# Reading a nanobody interface, one substitution at a time

The target is the sulfur carrier subunit of molybdopterin synthase from Alphaproteobacteria.

Target sequence: MTNVGHNSGDAAASQRHVVTVSLPTALVRLFPGSPNQVQIEARDVAEVVDGLEERWPGMRDRLTDSRPSIRKHLNIFVGADKAQLDTPVSAGTKVTILTAMSGG

Starting nanobody (VHH): QVQLVEYGGGSVQAGGYLRLSCVASGSTEIPDVFGWYRQAPGKERELVASIDSDGSAFYADSVKGRFTISRDNAKNTVYLQMNSLKPEDTAVYYCAALISWESGPLYWGQGTQVTVSS

A model of the two together, with the target as the first chain:
């Protein structure tokens, strides 16, 4: 949608969407009280990570490095597509966080 | 089976220091993650610090700048250096280890008491 014009100040106009985030079992074990699935309001994967961190402090550090980027032992998917932190999310989309395959 | 034993708890006055250690035995693998957790009476267990196998560390905001987590993979041991201790740091401290991100369970120690008096 092009209602944001040519002004950089409109970046925050994007609507957040409620997405279901699936967490890997190892992450759930490291953060007592966290569930295997959780609903987060977000515009992109970075905001999904921010939402997880707000609820369970330390999750951002386990999911991303200081560059920032998604840690190499993890993959994050938006629907069927492998994602990066700036990958947008849309309503009804499942965000899946998985451990990477050991073949790497 | 993996067993974790914590050492180094005790009583100190505010402003003091302690160094906790936790030895993991019964594993042929170094853990992917070590963590230190704490639980004060009537409160939920909270993550204090964690460290992965390549040395990347996380610290809870309440301990940043005062506590340092480190690990010695040759000894299968994790440490928590606790400086500038405050009465609110009083808790039972638990070591935990995740052997493998892919499928390993999280193992827990029995805990060691840390008491900081004013």
């Amino acid at each position: 949608m092009t209602n944001v014009g040519h002004n950089s100040g409109d970046a925050a106009a994007s609507q957040r969407h409620v997405v279901t985030v699936s967490l890997p079992t190892a992450l759930v074990r490291l953060f007592p009280g966290s569930p295997n699935q959780v609903q987060i309001e977000a515009r992109d994967v970075a905001e999904v990570v921010d939402g997880l961190e707000e609820r369970w402090p330390g999750m951002r550090d386990r999911l991303t490095d200081s560059r920032p980027s998604i840690r190499k032992h993890l993959n994050i998917f938006v629907g069927a597509d492998k994602a990066q932190l700036d990958t947008p999310v849309s309503a009804g989309t499942k965000v899946t966080i998985l451990t990477a395959m050991s073949g790497g | 089976q993996v067993q974790l034993v914590e050492y180094g708890g005790g009583s100190v006055q505010a402003g003091g220091y302690l160094r906790l250690s936790c030895v993991a035995s019964g594993s042929t693998e170094i853990p992917d993650v070590f963590g230190w957790y704490r639980q004060a009476p009537g409160k939920e267990r909270e993550l204090v610090a964690s460290i992965d196998s390549d040395g990347s560390a996380f610290y809870a905001d309440s301990v940043k700048g005062r506590f340092t987590i480190s690990r010695d993979n040759a000894k299968n041991t994790v440490y928590l250096q606790m400086n500038s201790l405050k009465p609110e740091d009083t808790a039972v401290y638990y070591c935990a280890a995740l052997i493998s991100w892919e499928s390993g369970p999280l193992y827990w120690g029995q805990g060691t008491q840390v008491t900081v008096s004013s």

Residues are numbered sequentially along each chain, not by an antibody scheme. All structures and binding effects here are computed; none comes from a laboratory measurement.

The starting design gathers around L30, on a target helix. Binder V33, L98, W101 and L106 all touch it, and framework Y37 hydrogen-bonds to its backbone. Binder Y37 and L47 also lean on target P32 and F31, respectively. In CDR2, binder D52 forms salt bridges with target R62 and R71, while F58 covers a neighboring loop.

Each candidate is compared with the reference, the best design so far, which at first is this one.

## G104L

What happens when this CDR3 glycine becomes a leucine?

Result: Predicted binding is much weaker. Binder G104 hydrogen-bonds through its backbone to target R29, whereas the leucine candidate has no reliable pose. A backbone this close to the target probably leaves little room for a large side chain.

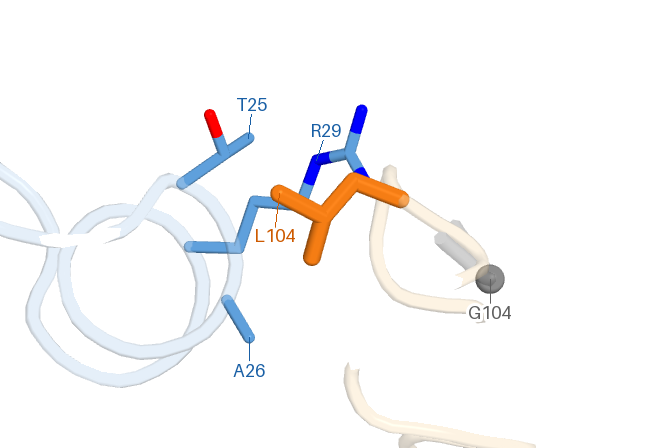
G104L overlaid on the earlier pose, with the old residue in gray, the new one in orange and target T25, A26 and R29 in blue. In every panel, a dashed line is a polar contact in that particular model; the text follows the consensus of the predictions, so the two can differ.

## L106E

How does a negative charge fare further along CDR3?

Result: The candidate comes out behind in the prediction. Binder L106 rests against target R29 and L30, and with glutamate the complex cannot be modelled confidently. An acid might pair with the arginine, but the lost hydrophobic contact seems to matter more.

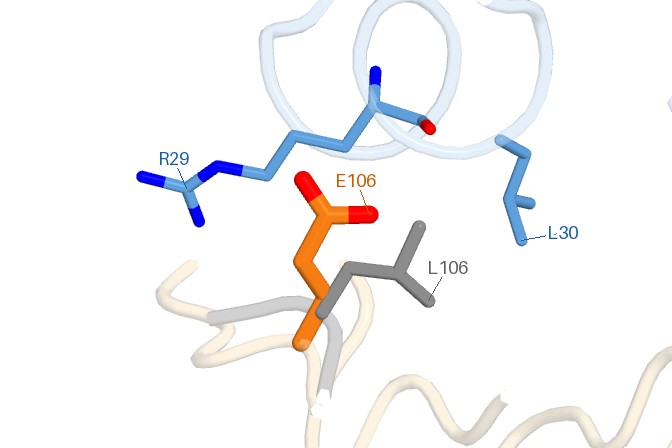
L106E superimposed on the earlier pose, beside target R29 and L30.

## L106Q

And a polar but uncharged residue in the same place?

Result: The predicted effect is strongly negative. Again no dependable pose replaces the leucine's contacts with target R29 and L30. Since glutamine is neutral, charge alone cannot explain both losses; the position appears to prefer a nonpolar side chain.

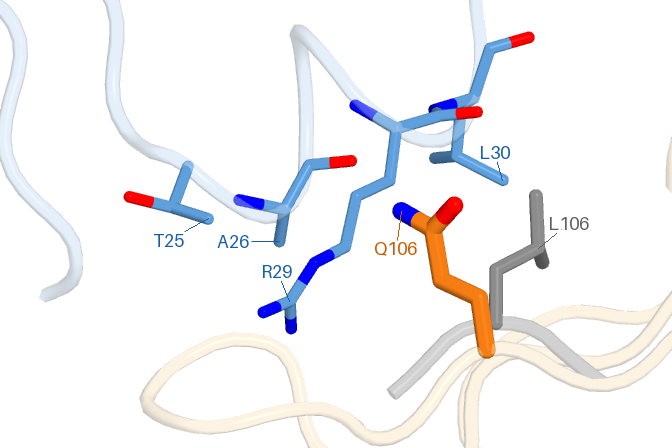
L106Q set onto the earlier pose, with target T25, A26, R29 and L30.

## F58W

What does a larger aromatic ring do in CDR2?

Result: Predicted binding is stronger, and F58W enters the reference. Tryptophan lies against the same target residues as phenylalanine, P57, G58 and D61, and its broader face may cover them better. Elsewhere, binder W108 reaches target P32, while binder V33 loses touch with target L30 and binder S56 gives up its hydrogen bonds to target R62 and R71.

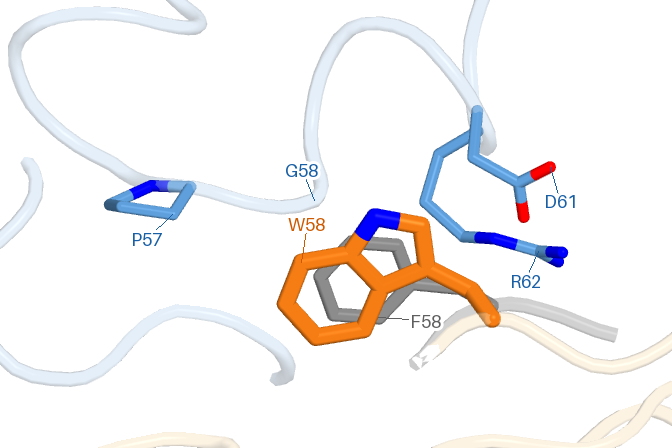
F58W with target P57, G58, D61 and R62.

## S50E

What if the small serine at the start of CDR2 becomes glutamate?

Result: This is expected to hurt considerably. Binder S50 only grazes target R62, and the glutamate candidate cannot be placed with confidence. Despite the complementary charge, a long side chain may not fit here.

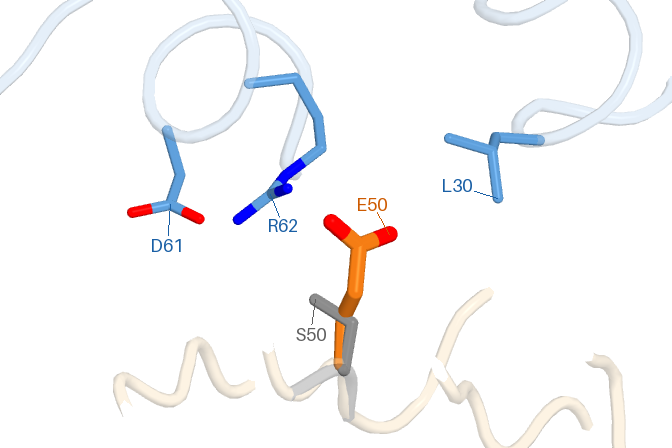
S50E overlaid on the earlier pose, near target L30, D61 and R62.

## D52L

How does leucine compare with this similarly sized CDR2 aspartate?

Result: It comes out far behind in the prediction. Binder D52 bridges target R62 and R71, which leucine cannot do, and the pose becomes uncertain. The two arginines likely need an acidic partner.

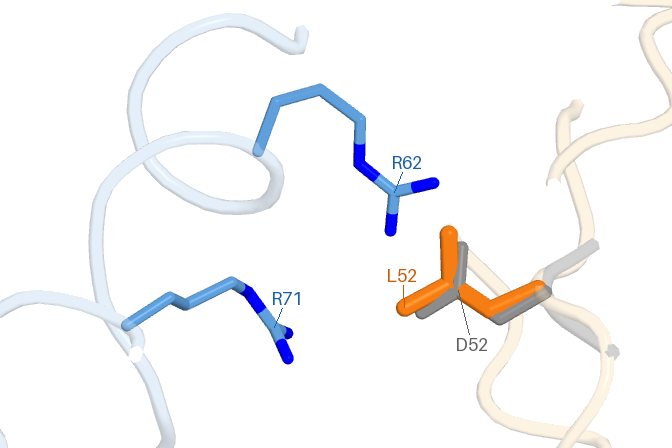
D52L with target R62 and R71.

## S56D

What follows from adding an aspartate nearby in CDR2?

Result: The predicted effect is positive, so S56D joins F58W in the reference. Binder S56 has no consistent contact at this stage, while aspartate brushes target R62 and R71, plausibly drawn by their positive charge. Binder V33 regains target L30 and binder W101 hydrogen-bonds to target H73, although binder W108 leaves target P32.

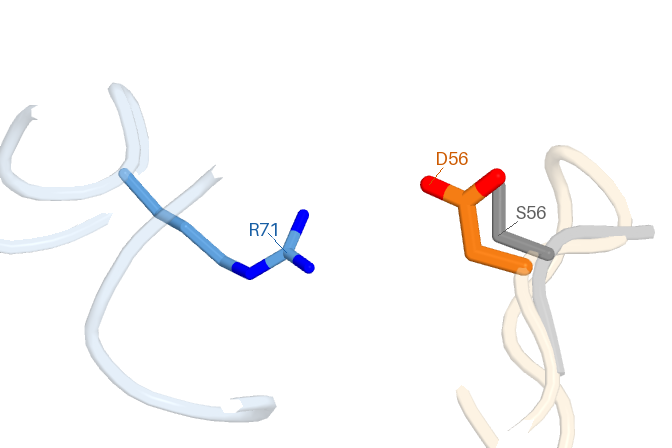
S56D beside target R71.

## D52T

With that aspartate in place, what does threonine do at position 52?

Result: Predicted binding is weaker. Threonine retains only a faint contact with target R62, and both of D52's salt bridges disappear. Binder D56 also ends up near the like-charged target D61. As with leucine, the missing charge is the likely cost.

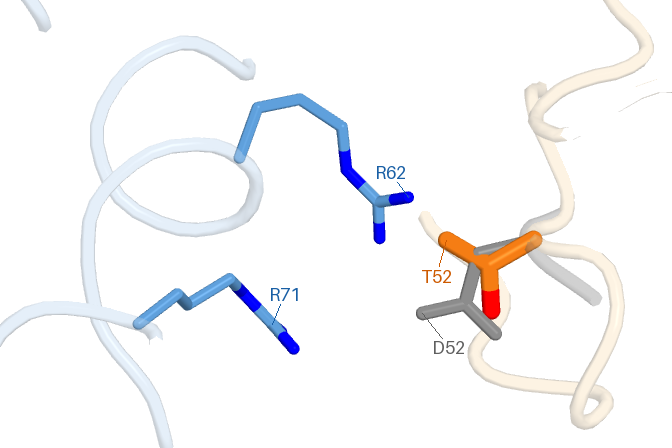
D52T with target R62 and R71.

## S100D

Does aspartate in place of this CDR3 serine make a difference?

Result: It is expected to hurt. Neither residue at binder position 100 makes lasting contact with the target, so the contacts do not explain the loss.

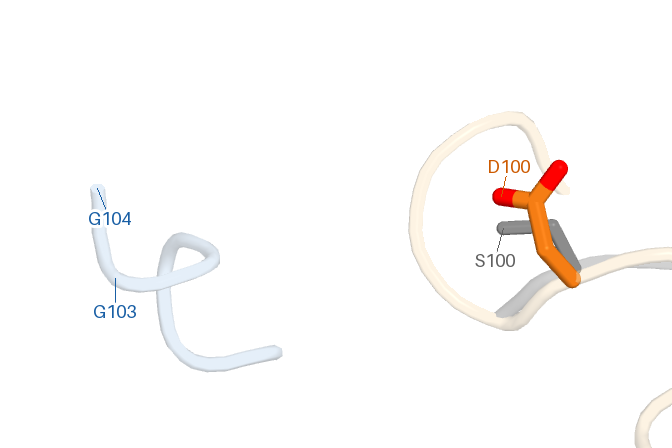
S100D with the target's G103 and G104.

## G104A

Back at the binder's CDR3 glycine, what does a single methyl group do?

Result: The candidate comes out ahead in the prediction, and G104A is carried forward. Alanine keeps the backbone hydrogen bond to target R29 and nestles against target T25 and A26, apparently filling a space too shallow for leucine.

Binder W101 and W108 also pick up target L74 and P32, respectively. Against that, binder L106 loses target L30, and binder D56 approaches the acidic target D61.

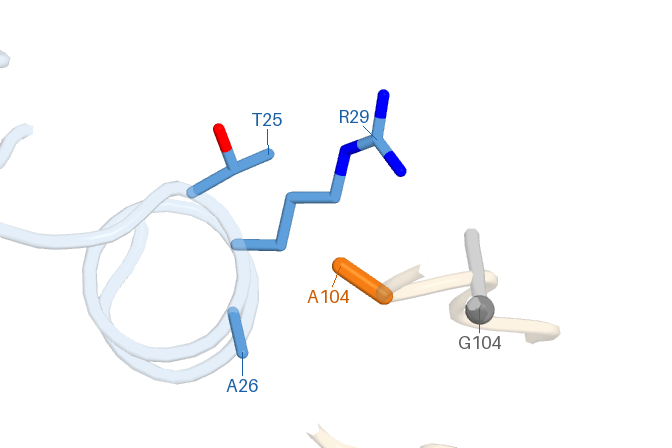
G104A with target T25, A26 and R29.

## P105E

What happens when the next CDR3 residue changes from proline to glutamate?

Result: The substitution is expected to help and becomes part of the reference. Both side chains merely skim target R29, so the contacts offer no clear reason. Longer-range attraction to the arginine or a freer backbone could contribute.

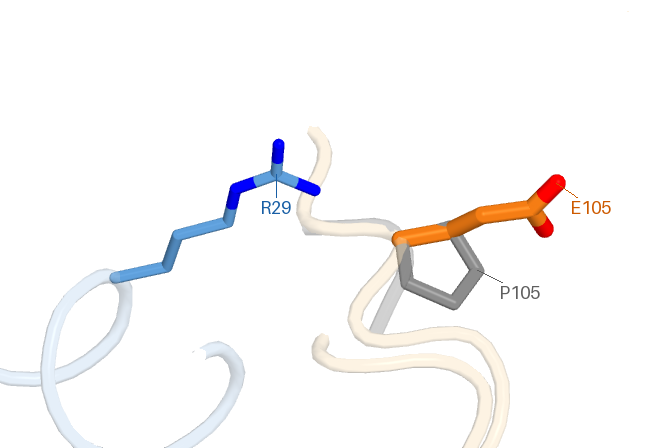
P105E next to target R29.

## S50R

How does a positive charge fare at the start of CDR2?

Result: Predicted binding is far weaker. Serine's slight contact with target R62 gives way to a complex with no trustworthy pose. Arginine could repel R62, but glutamate also does badly here, which points to size as the shared problem.

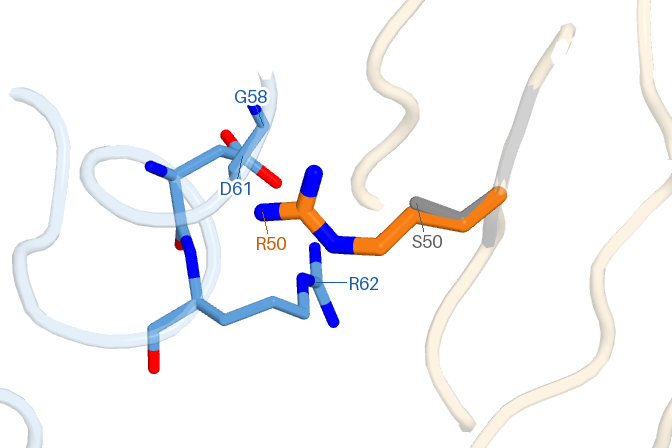
S50R superimposed on the earlier pose, with target G58, D61 and R62.

## D56L

What if the aspartate introduced in CDR2 becomes leucine?

Result: The predicted effect is negative. In the current reference, binder D56 forms a salt bridge with target R71 while sitting near target D61. Leucine removes that like-charge pairing but only brushes target R62 and R71, and binder D52 loses its bridge to R62. The attraction seems to outweigh the repulsion.

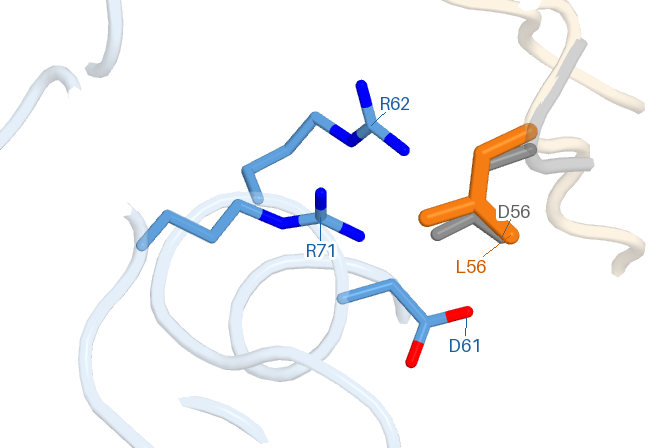
D56L among target D61, R62 and R71.

## V33A

What comes of trimming this CDR1 valine to alanine?

Result: The candidate falls well behind in the prediction. Valine presses on target L30, whereas alanine just reaches target R62. The pose shifts, and binder D52 loses its salt bridge to R62, suggesting that valine helps seat the whole nanobody.

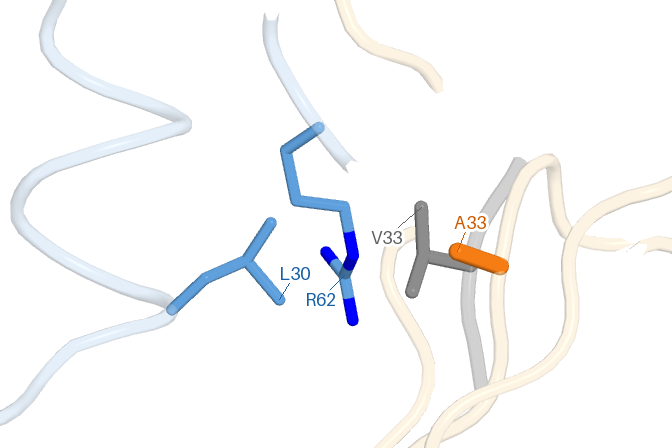
V33A with target L30 and R62.

## A104S

Does adding a hydroxyl to the new CDR3 alanine matter?

Result: The predicted effect is about neutral, and the reference keeps alanine. Serine preserves the contacts with target T25, A26 and R29 and adds a hydrogen bond to the backbone of A26. That bond may only repay the cost of taking the hydroxyl out of water.

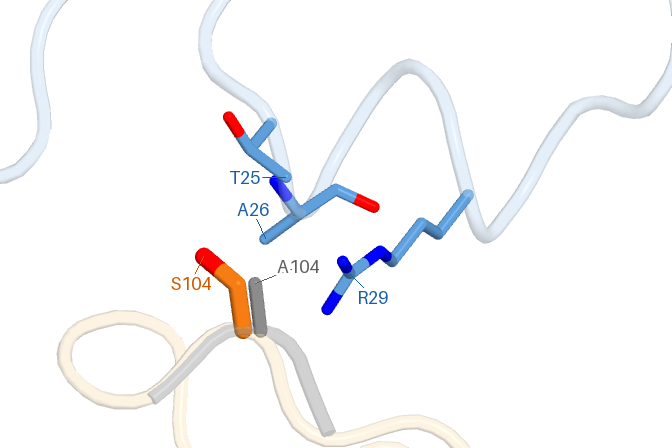
A104S with target T25, A26 and R29.

## L106P

How does proline, nonpolar but rigid, do at this CDR3 leucine?

Result: It is expected to hurt a great deal. Binder L106 now lies against target R29, and the proline candidate yields no convincing pose. Proline's short reach and constrained backbone suggest that being nonpolar is not enough.

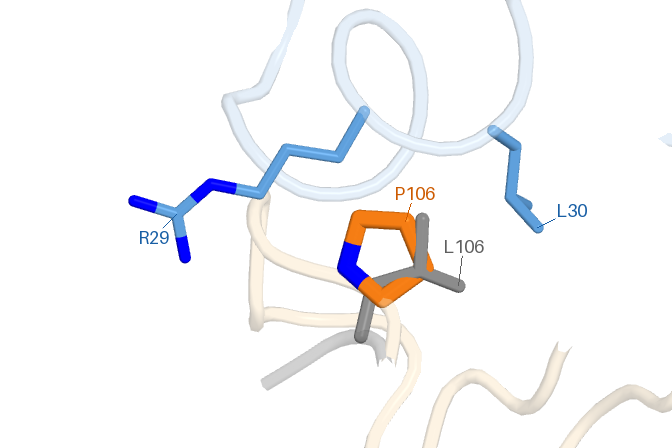
L106P overlaid on the earlier pose, near target R29 and L30.

## The resulting design

The best design is F58W+S56D+G104A+P105E. Its predicted binding is much stronger than the starting design's, and its interface is modelled with confidence.

Final sequence: QVQLVEYGGGSVQAGGYLRLSCVASGSTEIPDVFGWYRQAPGKERELVASIDSDGDAWYADSVKGRFTISRDNAKNTVYLQMNSLKPEDTAVYYCAALISWESAELYWGQGTQVTVSS

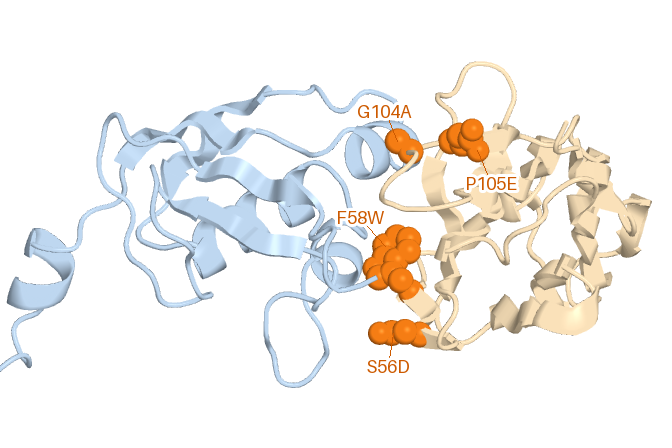
The whole final complex, with the target in pale blue, the binder in pale orange and side chains that differ from the start as orange spheres.

## What this target wants from a binder

The predictions favor hydrophobic cover for the target helix around A26, R29 and L30. Binder V33 and L106 both do better than every replacement tried. Binder Y37, L47, L98, W101 and W108 also contact this helix or the loop after it, though none is tested by substitution.

They also favor acids at binder positions 52 and 56, facing target R62 and R71, and a broad aromatic at 58, over target P57, G58 and D61. Binder position 104 suits alanine or serine, and glutamate is preferred to proline at 105 for less certain reasons.

The changes predicted to hurt, and so to avoid, are long charged side chains at binder position 50, leucine's bulk at 104, polar residues or proline at 106, shrinking V33, aspartate at 100, and loss of the acid at 52 or 56.